# Changes to a nanobody against TauB

The target was the taurine import ATP-binding protein TauB: MSGLSIENISMRFDLPNGSSVQALKNVSLHLKEGELMSVLGPSGCGKTTLLNIVAGFLAPTEGHIAMNGHKVHGPNAERGMVFQQGALFEWMNVRDNVSFGPRMKGQRASQYGSHVDHLLDVTGLGDFKDKAIYELSGGMQQRVALARCLANDPDVILMDEPLGALDALTREKMQGLVLKLWKETGKTIILITHSVEEALLLGERLLVMAPRPGRIHKEYRLPYADMGVNADLREVKKSEGYSQTREEILSMIWDMEEEIMGRTEAAQ

The starting nanobody, numbered sequentially along its chain, was: QLQLVESGGGLVQAGGSLRLSCTASGSAYGMGWFRQGPGKEREFVAYISVEYGHTYYADSVKGRFTISRDNAKNTLYLQMNSLKSEDTAVYYCAADLLGGGYFQVWGKGTRVTVSS

Predicted starting complex, target first:
């Protein structure tokens, strides 16, 4: 089966006091090559744990990850990550950050140079390739992080709240860039966010997770990511059904958070 | 899970040398040394790719420090020569598991003190 399969993943953490927490319970889902999925849920729903298992940083207690029908183990460059705070090398300029993966694989400039130059151009970094990271705005730094991830040529990209630290105007521009890069590169993308609006706009599939234990609560198939590739996101938000879906999901998240607070108060 | 254990820290006089070690329980795409001096933020020191041996150094340590590794022992080294008081820090080993500069695994650190 082509694409990424998450198969019956469960994860339990043993606490210092001898008890345990079931962070994930029986999570299964499949992404075809080139799909864009957003993941939403309240704190403690297991989003980051799931992402770390897919990345190979954490071995699940049960189940496995498969790519193109084959089980995968541990970290591998076929899966890349983009973090909220860019994990950029501040001692390297923009070009050196973006080309880092290829260079560490032993590739020479003749092998990676045109691809890196292309990624710099499409992310709007062409005039900034010799700049130090500290000379860039937060939005430009995230463009570097995206380009660096793509330059290493992963099959799957994992984004952990990639735009959460940006101001509203910059975030909107970056959301458009994510959609453009998704369509242009055909990469499979899983994006975690706490923003309902971002989850609606940056996911052709939206997964809502519930906590305690972390599990899939509901899944949506949405038209907004495809619409946003070719249109202003402001116009996409005016689409029929957008506000209704947004309110449904907000209410769902609110109910989950209320239940968590009620359990915590009752336990005291 | 990959674990990293540093050793080799200690007290040394300025101008002296010291060799740090980091034993890894598994493999990574690349490994690095970072340091955090008193009242300072953690800063990059050196990096080596495991398969190809390509290295990078912070400007402050170029020519004085050498990063290397022993594949048979799965051990990373930092040879520190011509030490200065400014090199006083806790030194951390870190692993870049995916080859994109994502340092997800860190050791607990080993203390280096350079006396004048």
């Amino acid at each position: 089966m082509s694409g990424l399969s998450i198969e019956n993943i469960s994860m339990r953490f043993d606490l210092p006091n001898g008890s345990s927490v079931q962070a994930l319970k029986n999570v299964s889902l499949h992404l075809k090559e080139g799909e864009l999925m957003s993941v939403l849920g309240p704190s403690g729903c297991g989003k980051t744990t799931l992402l770390n298992i897919v990345a190979g940083f954490l071995a699940p207690t049960e189940g496995h990850i498969a790519m193109n029908g084959h089980k995968v183990h541990g970290p591998n460059a076929e899966r890349g990550m983009v973090f909220q705070q860019g994990a950029l090398f501040e001692w390297m300029n923009v070009r050196d950050n973006v080309s880092f993966g290829p260079r560490m694989k032993g590739q020479r400039a003749s092998q990676y140079g045109s691809h890196v130059d292309h990624l710099l151009d499409v992310t709007g970094l062409g005039d900034f390739k010799d700049k130090a990271i500290y000379e860039l705005s937060g939005g430009m730094q995230q463009r570097v992080a995206l380009a660096r991830c793509l330059a290493n040529d992963p099959d799957v990209i994992l984004m952990d709240e990639p735009l959460g630290a940006l101001d509203a105007l910059t975030r909107e521009k970056m959301q458009g860039l994510v959609l453009k890069l998704w369509k242009e590169t055909g990469k499979t993308i899983i994006l975690i966010t706490h923003s309902v609006e971002e989850a609606l706009l940056l996911g052709e599939r939206l997964l809502v997770m519930a906590p305690r234990p972390g599990r899939i609560h509901k899944e949506y198939r949405l038209p907004y990511a495809d619409m946003g590739v070719n249109a202003d996101l402001r116009e996409v938000k005016k689409s029929e059904g957008y506000s209704q879906t947004r309110e449904e999901i907000l209410s769902m998240i609110w109910d989950m958070e209320e239940e968590i607070m009620g359990r915590t108060e009752a336990a005291q | 899970q990959l674990q990293l254990v540093e050793s080799g820290g200690g007290l040394v006089q300025a101008g002296g040398s010291l060799r740090l070690s980091c034993t890894a329980s598994g493999s990574a795409y690349g490994m690095g040394w970072f340091r955090q001096g008193p009242g300072k933020e953690r800063e990059f020191v050196a990096y080596i790719s495991v398969e190809y041996g390509h290295t990078y150094y912070a400007d402050s340590v170029k020519g004085r420090f050498t990063i290397s590794r022993d594949n048979a022992k799965n051990t990373l080294y930092l040879q520190m020569n011509s030490l200065k008081s400014e090199d006083t820090a806790v030194y951390y080993c870190a692993a870049d598991l995916l080859g994109g500069g994502y340092f997800q695994v860190w050791g607990k650190g080993t203390r280096v003190t350079v006396s004048s």

All structures and outcomes here came from computational predictions rather than measurements.

## The CDR3 loop

The first step combined G100N, Y102H and F103P. In the nanobody, Gly100 had hydrogen-bonded through its backbone to TauB's Arg148, Tyr102 had rested on TauB's Phe83 and Ala87, and Phe103 on its Phe89. Predicted affinity fell, and the starting design remained the current lead. The variant could not be placed reliably on the target. Losing large aromatic rings may have mattered, but no single change could be blamed.

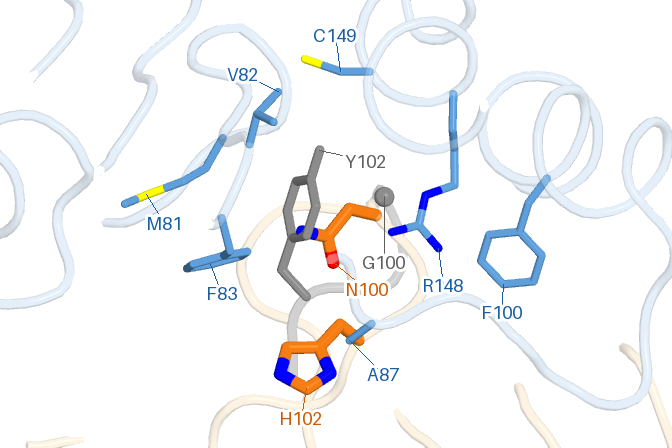
Y102H and G100N near TauB's Phe83, Ala87 and Arg148, with old side chains gray, new ones orange and target residues blue. Here and below, any dashes link polar atoms that lie close in one sampled model; some don't hold up in repeat predictions, and the text doesn't count them.

Next came L97F, at a leucine lying against TauB's Phe57 and Pro75. The change was predicted to be harmless but brought no gain, so it was not kept. Phenylalanine met the same residues, suggesting that this patch accepted either hydrophobic side chain.

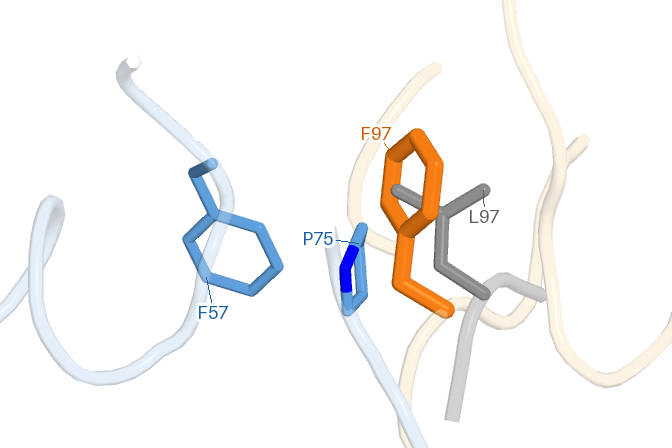
L97F beside TauB's Phe57 and Pro75.

G99L replaced a glycine that only grazed TauB's Asn152. Predicted affinity rose, and this became the current lead. Leu99 reached the target's Met104 and Lys105 and formed a backbone hydrogen bond to its Asn152, while the nanobody's Tyr29 gained contact with TauB's Asn76. The leucine probably covered nonpolar helix surface that glycine had left exposed.

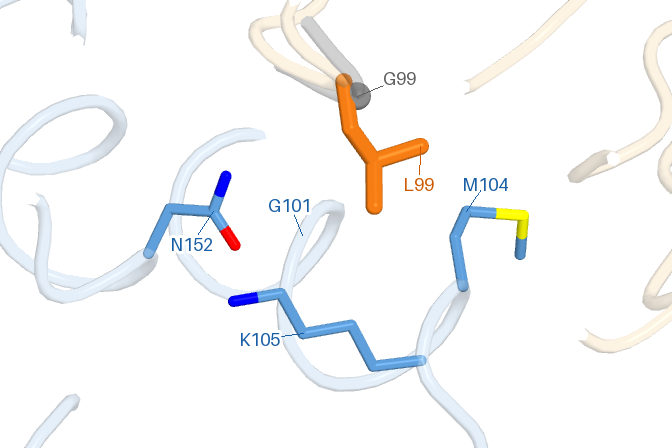
G99L among TauB's Gly101, Met104, Lys105 and Asn152.

## Around TauB's Met104, Lys105 and Asn152

Y52M changed a CDR2 tyrosine that leaned on TauB's Lys105. The variant ranked lower and was set aside. Methionine still touched that lysine, but the nanobody's Leu99 no longer did, and its Leu98 traded the target's Asn76 and Gly80 for Met81. A flat ring may have supported the lysine's flexible chain better.

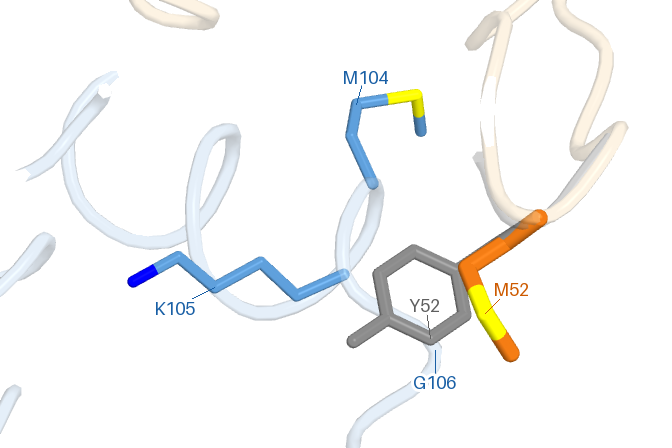
Y52M beside TauB's Met104, Lys105 and Gly106.

G100D added a short acidic side chain where the nanobody's backbone bonded to TauB's Arg148. Predicted affinity fell sharply, so glycine stayed. The backbone bond survived and the nanobody's Leu98 picked up TauB's Met81, but aspartate added no steady contact of its own. A likely cost was bringing a carboxylate into the interface without a partner to replace its water.

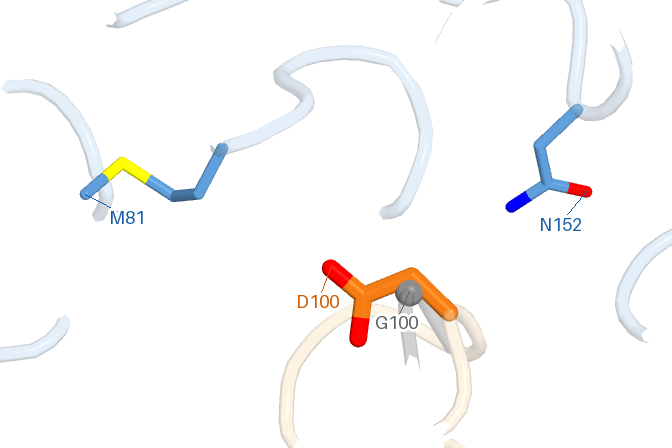
G100D near TauB's Met81 and Asn152.

A28S, L97F and L99G came together. The nanobody's Ala28 had no lasting target contact, Leu97 lay on TauB's Phe57 and Pro75, and Leu99 engaged its Met104, Lys105 and Asn152. The set was predicted to weaken binding and was dropped. Ser28 stayed unengaged and Phe97 held the same patch, but Gly99 lost the helix packing and hydrogen bond, and Tyr29 left TauB's Asn76. Since L97F alone had been neutral, undoing G99L was the likeliest cause.

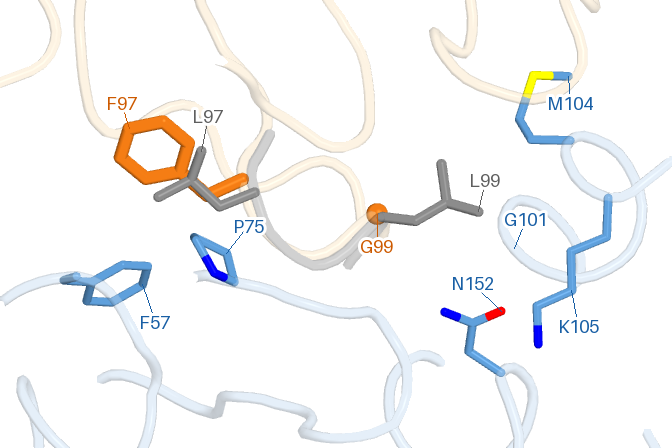
L97F and L99G with TauB's Phe57, Pro75, Met104, Lys105 and Asn152.

The next step made L97M, L99T and Y102F, replacing those same leucines and the tyrosine on TauB's Phe83 and Ala87. It ranked far below the current lead. Met97 merely brushed the target's Phe57 and Pro75, while Thr99 hydrogen-bonded to its Asn152 but gave up its Met104 and Lys105. Phe102 kept the tyrosine's partners. Thinner hydrophobic packing at 97 and 99 plausibly explained the loss, though neither change was tested alone.

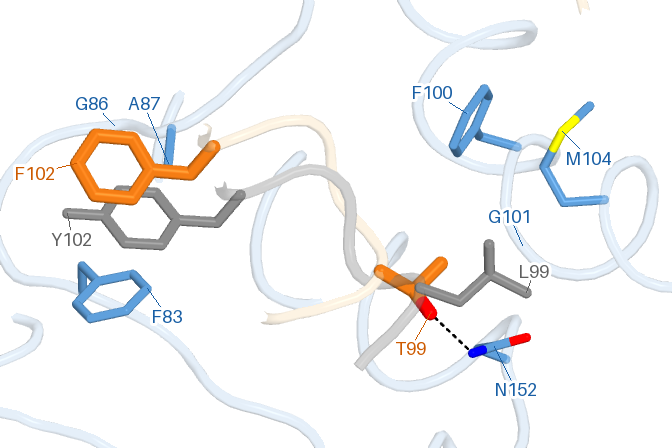
L99T and Y102F with TauB's Phe83, Ala87, Met104 and Asn152.

Y52Q put an amide in place of the ring resting on TauB's Lys105. It was predicted to be harmful, and tyrosine was retained. Glutamine touched both Lys105 and Gly106 of the target, so lost partners did not explain the result. As with methionine, a flexible chain may have been a poor substitute for a broad, rigid ring.

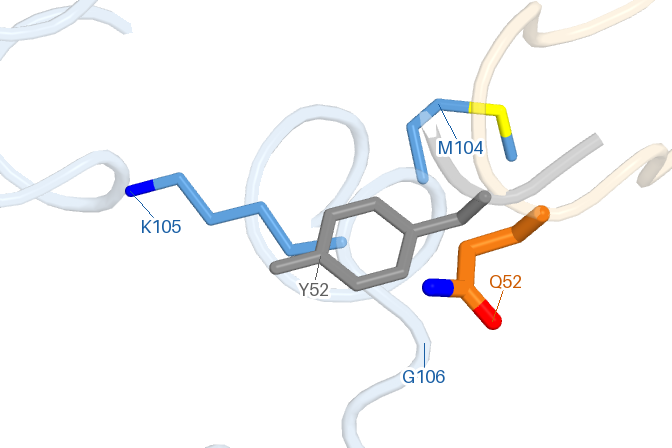
Y52Q against TauB's Met104, Lys105 and Gly106.

Y47W enlarged a framework tyrosine seated on TauB's Phe100 and Met104. Predicted affinity fell steeply, and the change was discarded. No dependable binding arrangement emerged, so it was only a guess that the indole was too bulky for this site.

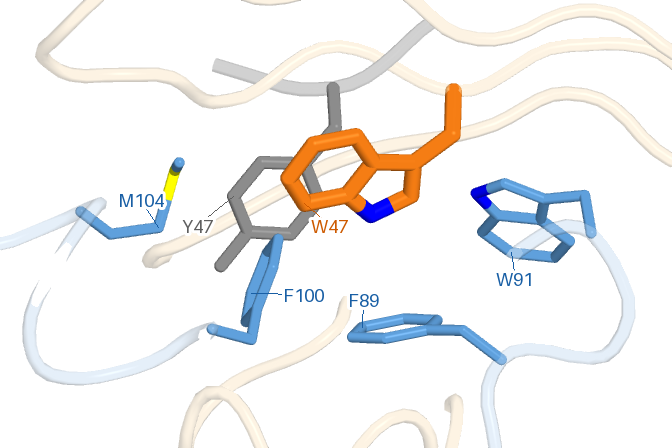
Y47W among TauB's Phe89, Trp91, Phe100 and Met104.

## From TauB's Phe57 and Pro75 to Met81 and Arg148

L97R, L99V and Q104M altered the nanobody's Leu97, on TauB's Phe57 and Pro75, its Leu99, on the target's Met104 helix, and its Gln104, also on TauB's Phe57. Together they were predicted to weaken binding greatly, leaving the current lead in place. The modelled complex was too uncertain to read contacts from. A charge on a nonpolar patch and a shorter reach at 99 were both plausible costs.

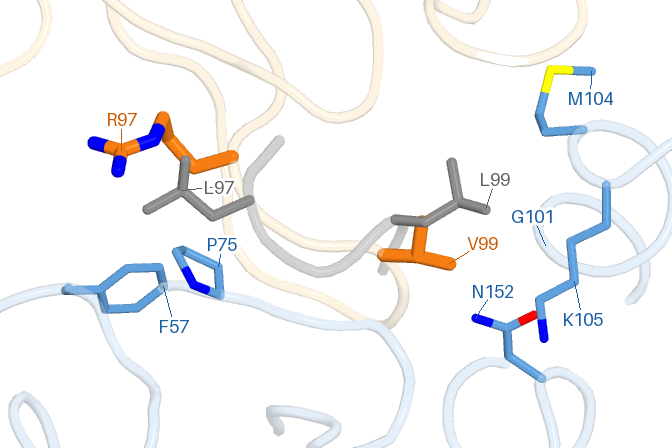
L99V and L97R with TauB's Phe57, Pro75, Met104 and Lys105.

Y29L, L97F and G100E followed. The nanobody's Tyr29 then lay on TauB's Asn76 and Ala77, Leu97 on its Phe57 and Pro75, and Gly100 bonded to its Arg148. The combination ranked higher, and all three changes entered the current lead. Leu29 added the target's Pro75, and Phe97 kept its predecessor's partners, although Leu98 lost TauB's Asn76. Glu100 preserved the backbone bond, settled against TauB's Gly80 and Met81, and hydrogen-bonded to that methionine's backbone. One methylene longer than aspartate, glutamate apparently reached a partner that aspartate could not, but its contribution was not separated from the others.

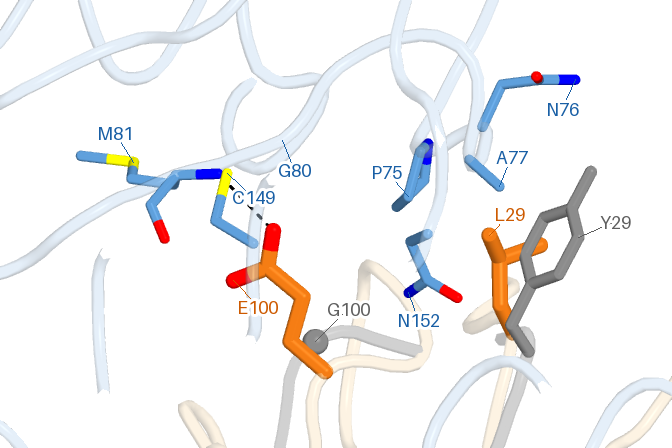
G100E and Y29L with TauB's Pro75, Asn76, Ala77, Gly80 and Met81.

F97Y, L99F and G101Y enlarged three CDR3 residues. Phe97 had covered TauB's Phe57 and Pro75, Leu99 had met its Met104, Lys105 and Asn152, and Gly101 had skimmed its Ala87, Phe89, Phe100 and Arg148. The set was predicted to be very harmful and was not carried forward. Its position on TauB was unresolved. With target residues close around the glycine, crowding seemed a reasonable explanation.

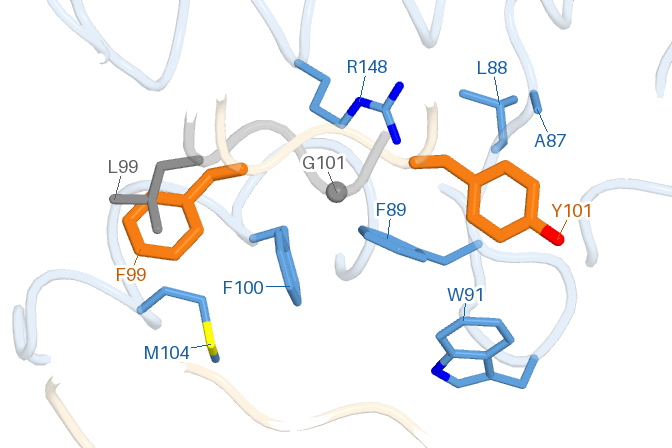
G101Y and L99F near TauB's Ala87, Phe89, Phe100, Met104 and Arg148.

D96Y, G101S and Q104N changed that same glycine, an aspartate in light contact with TauB's Phe100, and the glutamine on TauB's Phe57. This variant ranked much lower, and the current lead stood. Again there was no trustworthy placement. Both steps that replaced the nanobody's Gly101 had fared badly, hinting at a need for its small size or backbone freedom, but each carried other changes.

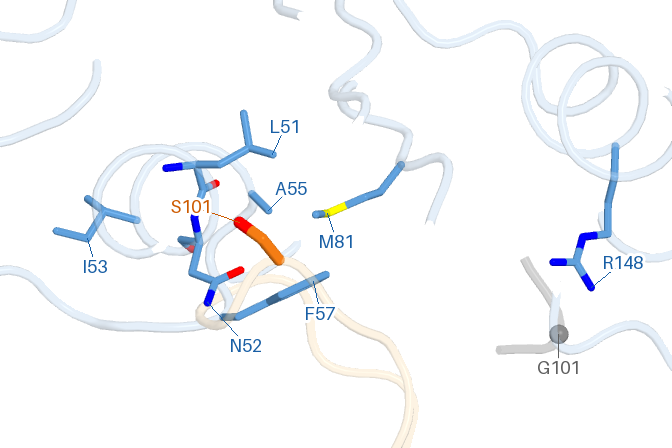
G101S, with the variant laid onto the earlier design's pose, and TauB's Ala55, Phe57, Met81 and Arg148.

Another step joined E51D, E100Q and Y102E. The nanobody's Glu51 had no persistent partner, Glu100 engaged TauB's Gly80, Met81 and Arg148, and Tyr102 lay on its Phe83 and Ala87. The trio was predicted to strengthen binding and became the current lead. Asp51 remained unengaged, while Gln100 kept the hydrogen bonds and now packed against TauB's Cys149. Glu102 touched the target's Phe83 and Gly86, hydrogen-bonded to its Ala87 backbone and formed a salt bridge with its Arg148. In effect, a negative charge had moved from 100 to 102, where it found a positive partner. That probably helped, though the changes were not isolated.

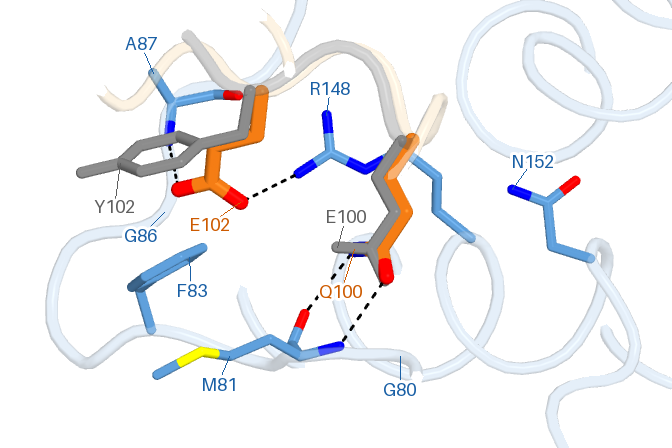
E100Q and Y102E with TauB's Met81, Phe83, Gly86, Ala87 and Arg148.

## The backbone of TauB's Met104

S49I replaced a serine that nestled against TauB's Met104 and hydrogen-bonded to its backbone. Predicted affinity fell a long way, and serine was kept. The variant had no well-defined place on the target. Isoleucine lacks a hydroxyl and is branched, so it probably both removed the bond and crowded the helix.

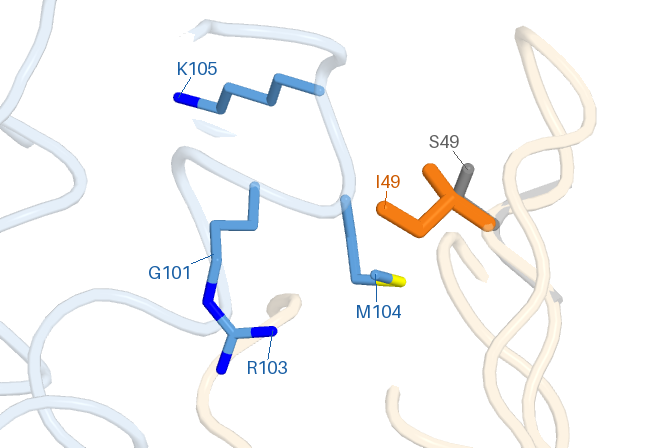
S49I, with the variant laid onto the earlier design's pose, near TauB's Arg103, Met104 and Lys105.

## The whole interface

The best design carried Y29L, E51D, L97F, G99L, G100Q and Y102E, and its predicted affinity was far above that of the start: QLQLVESGGGLVQAGGSLRLSCTASGSALGMGWFRQGPGKEREFVAYISVDYGHTYYADSVKGRFTISRDNAKNTLYLQMNSLKSEDTAVYYCAADFLLQGEFQVWGKGTRVTVSS

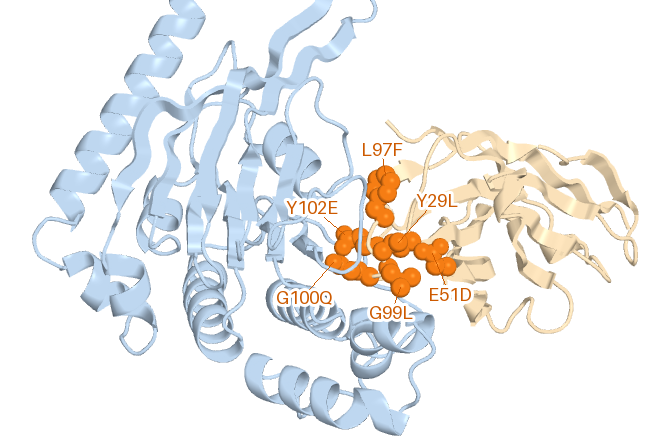
The final complex, with TauB pale blue, the nanobody pale orange and side chains that differ from the start as orange spheres.

The predictions favored a CDR3 with a hydrophobic stretch followed by well-placed polar groups. Leucine or phenylalanine at 97, together with Leu98, covered TauB's Phe57 and Pro75. Leucine at 99, the only gain shown by a single change, covered the target's Met104 and Lys105. Within combinations, the predictions favored glutamate or glutamine at 100, long enough to reach TauB's Met81 backbone, glutamate at 102 facing its Arg148, and leucine at 29 on its Asn76 loop.

Along TauB's Met104 helix, they favored keeping the nanobody's Tyr47, Tyr52 and small, hydrogen-bonding Ser49. The nanobody's aromatic Phe44, Tyr56 and Phe103 also lay against the target's loop from Phe89 to Met92, though none was varied alone.

The changes to avoid, by these predictions, were extra bulk at nanobody positions 47 and 49, flexible replacements for the ring at 52, and aspartate at 100. With less certainty, because the evidence came from combined changes, they also argued against shrinking Leu99 or giving the nanobody's Gly101 a side chain.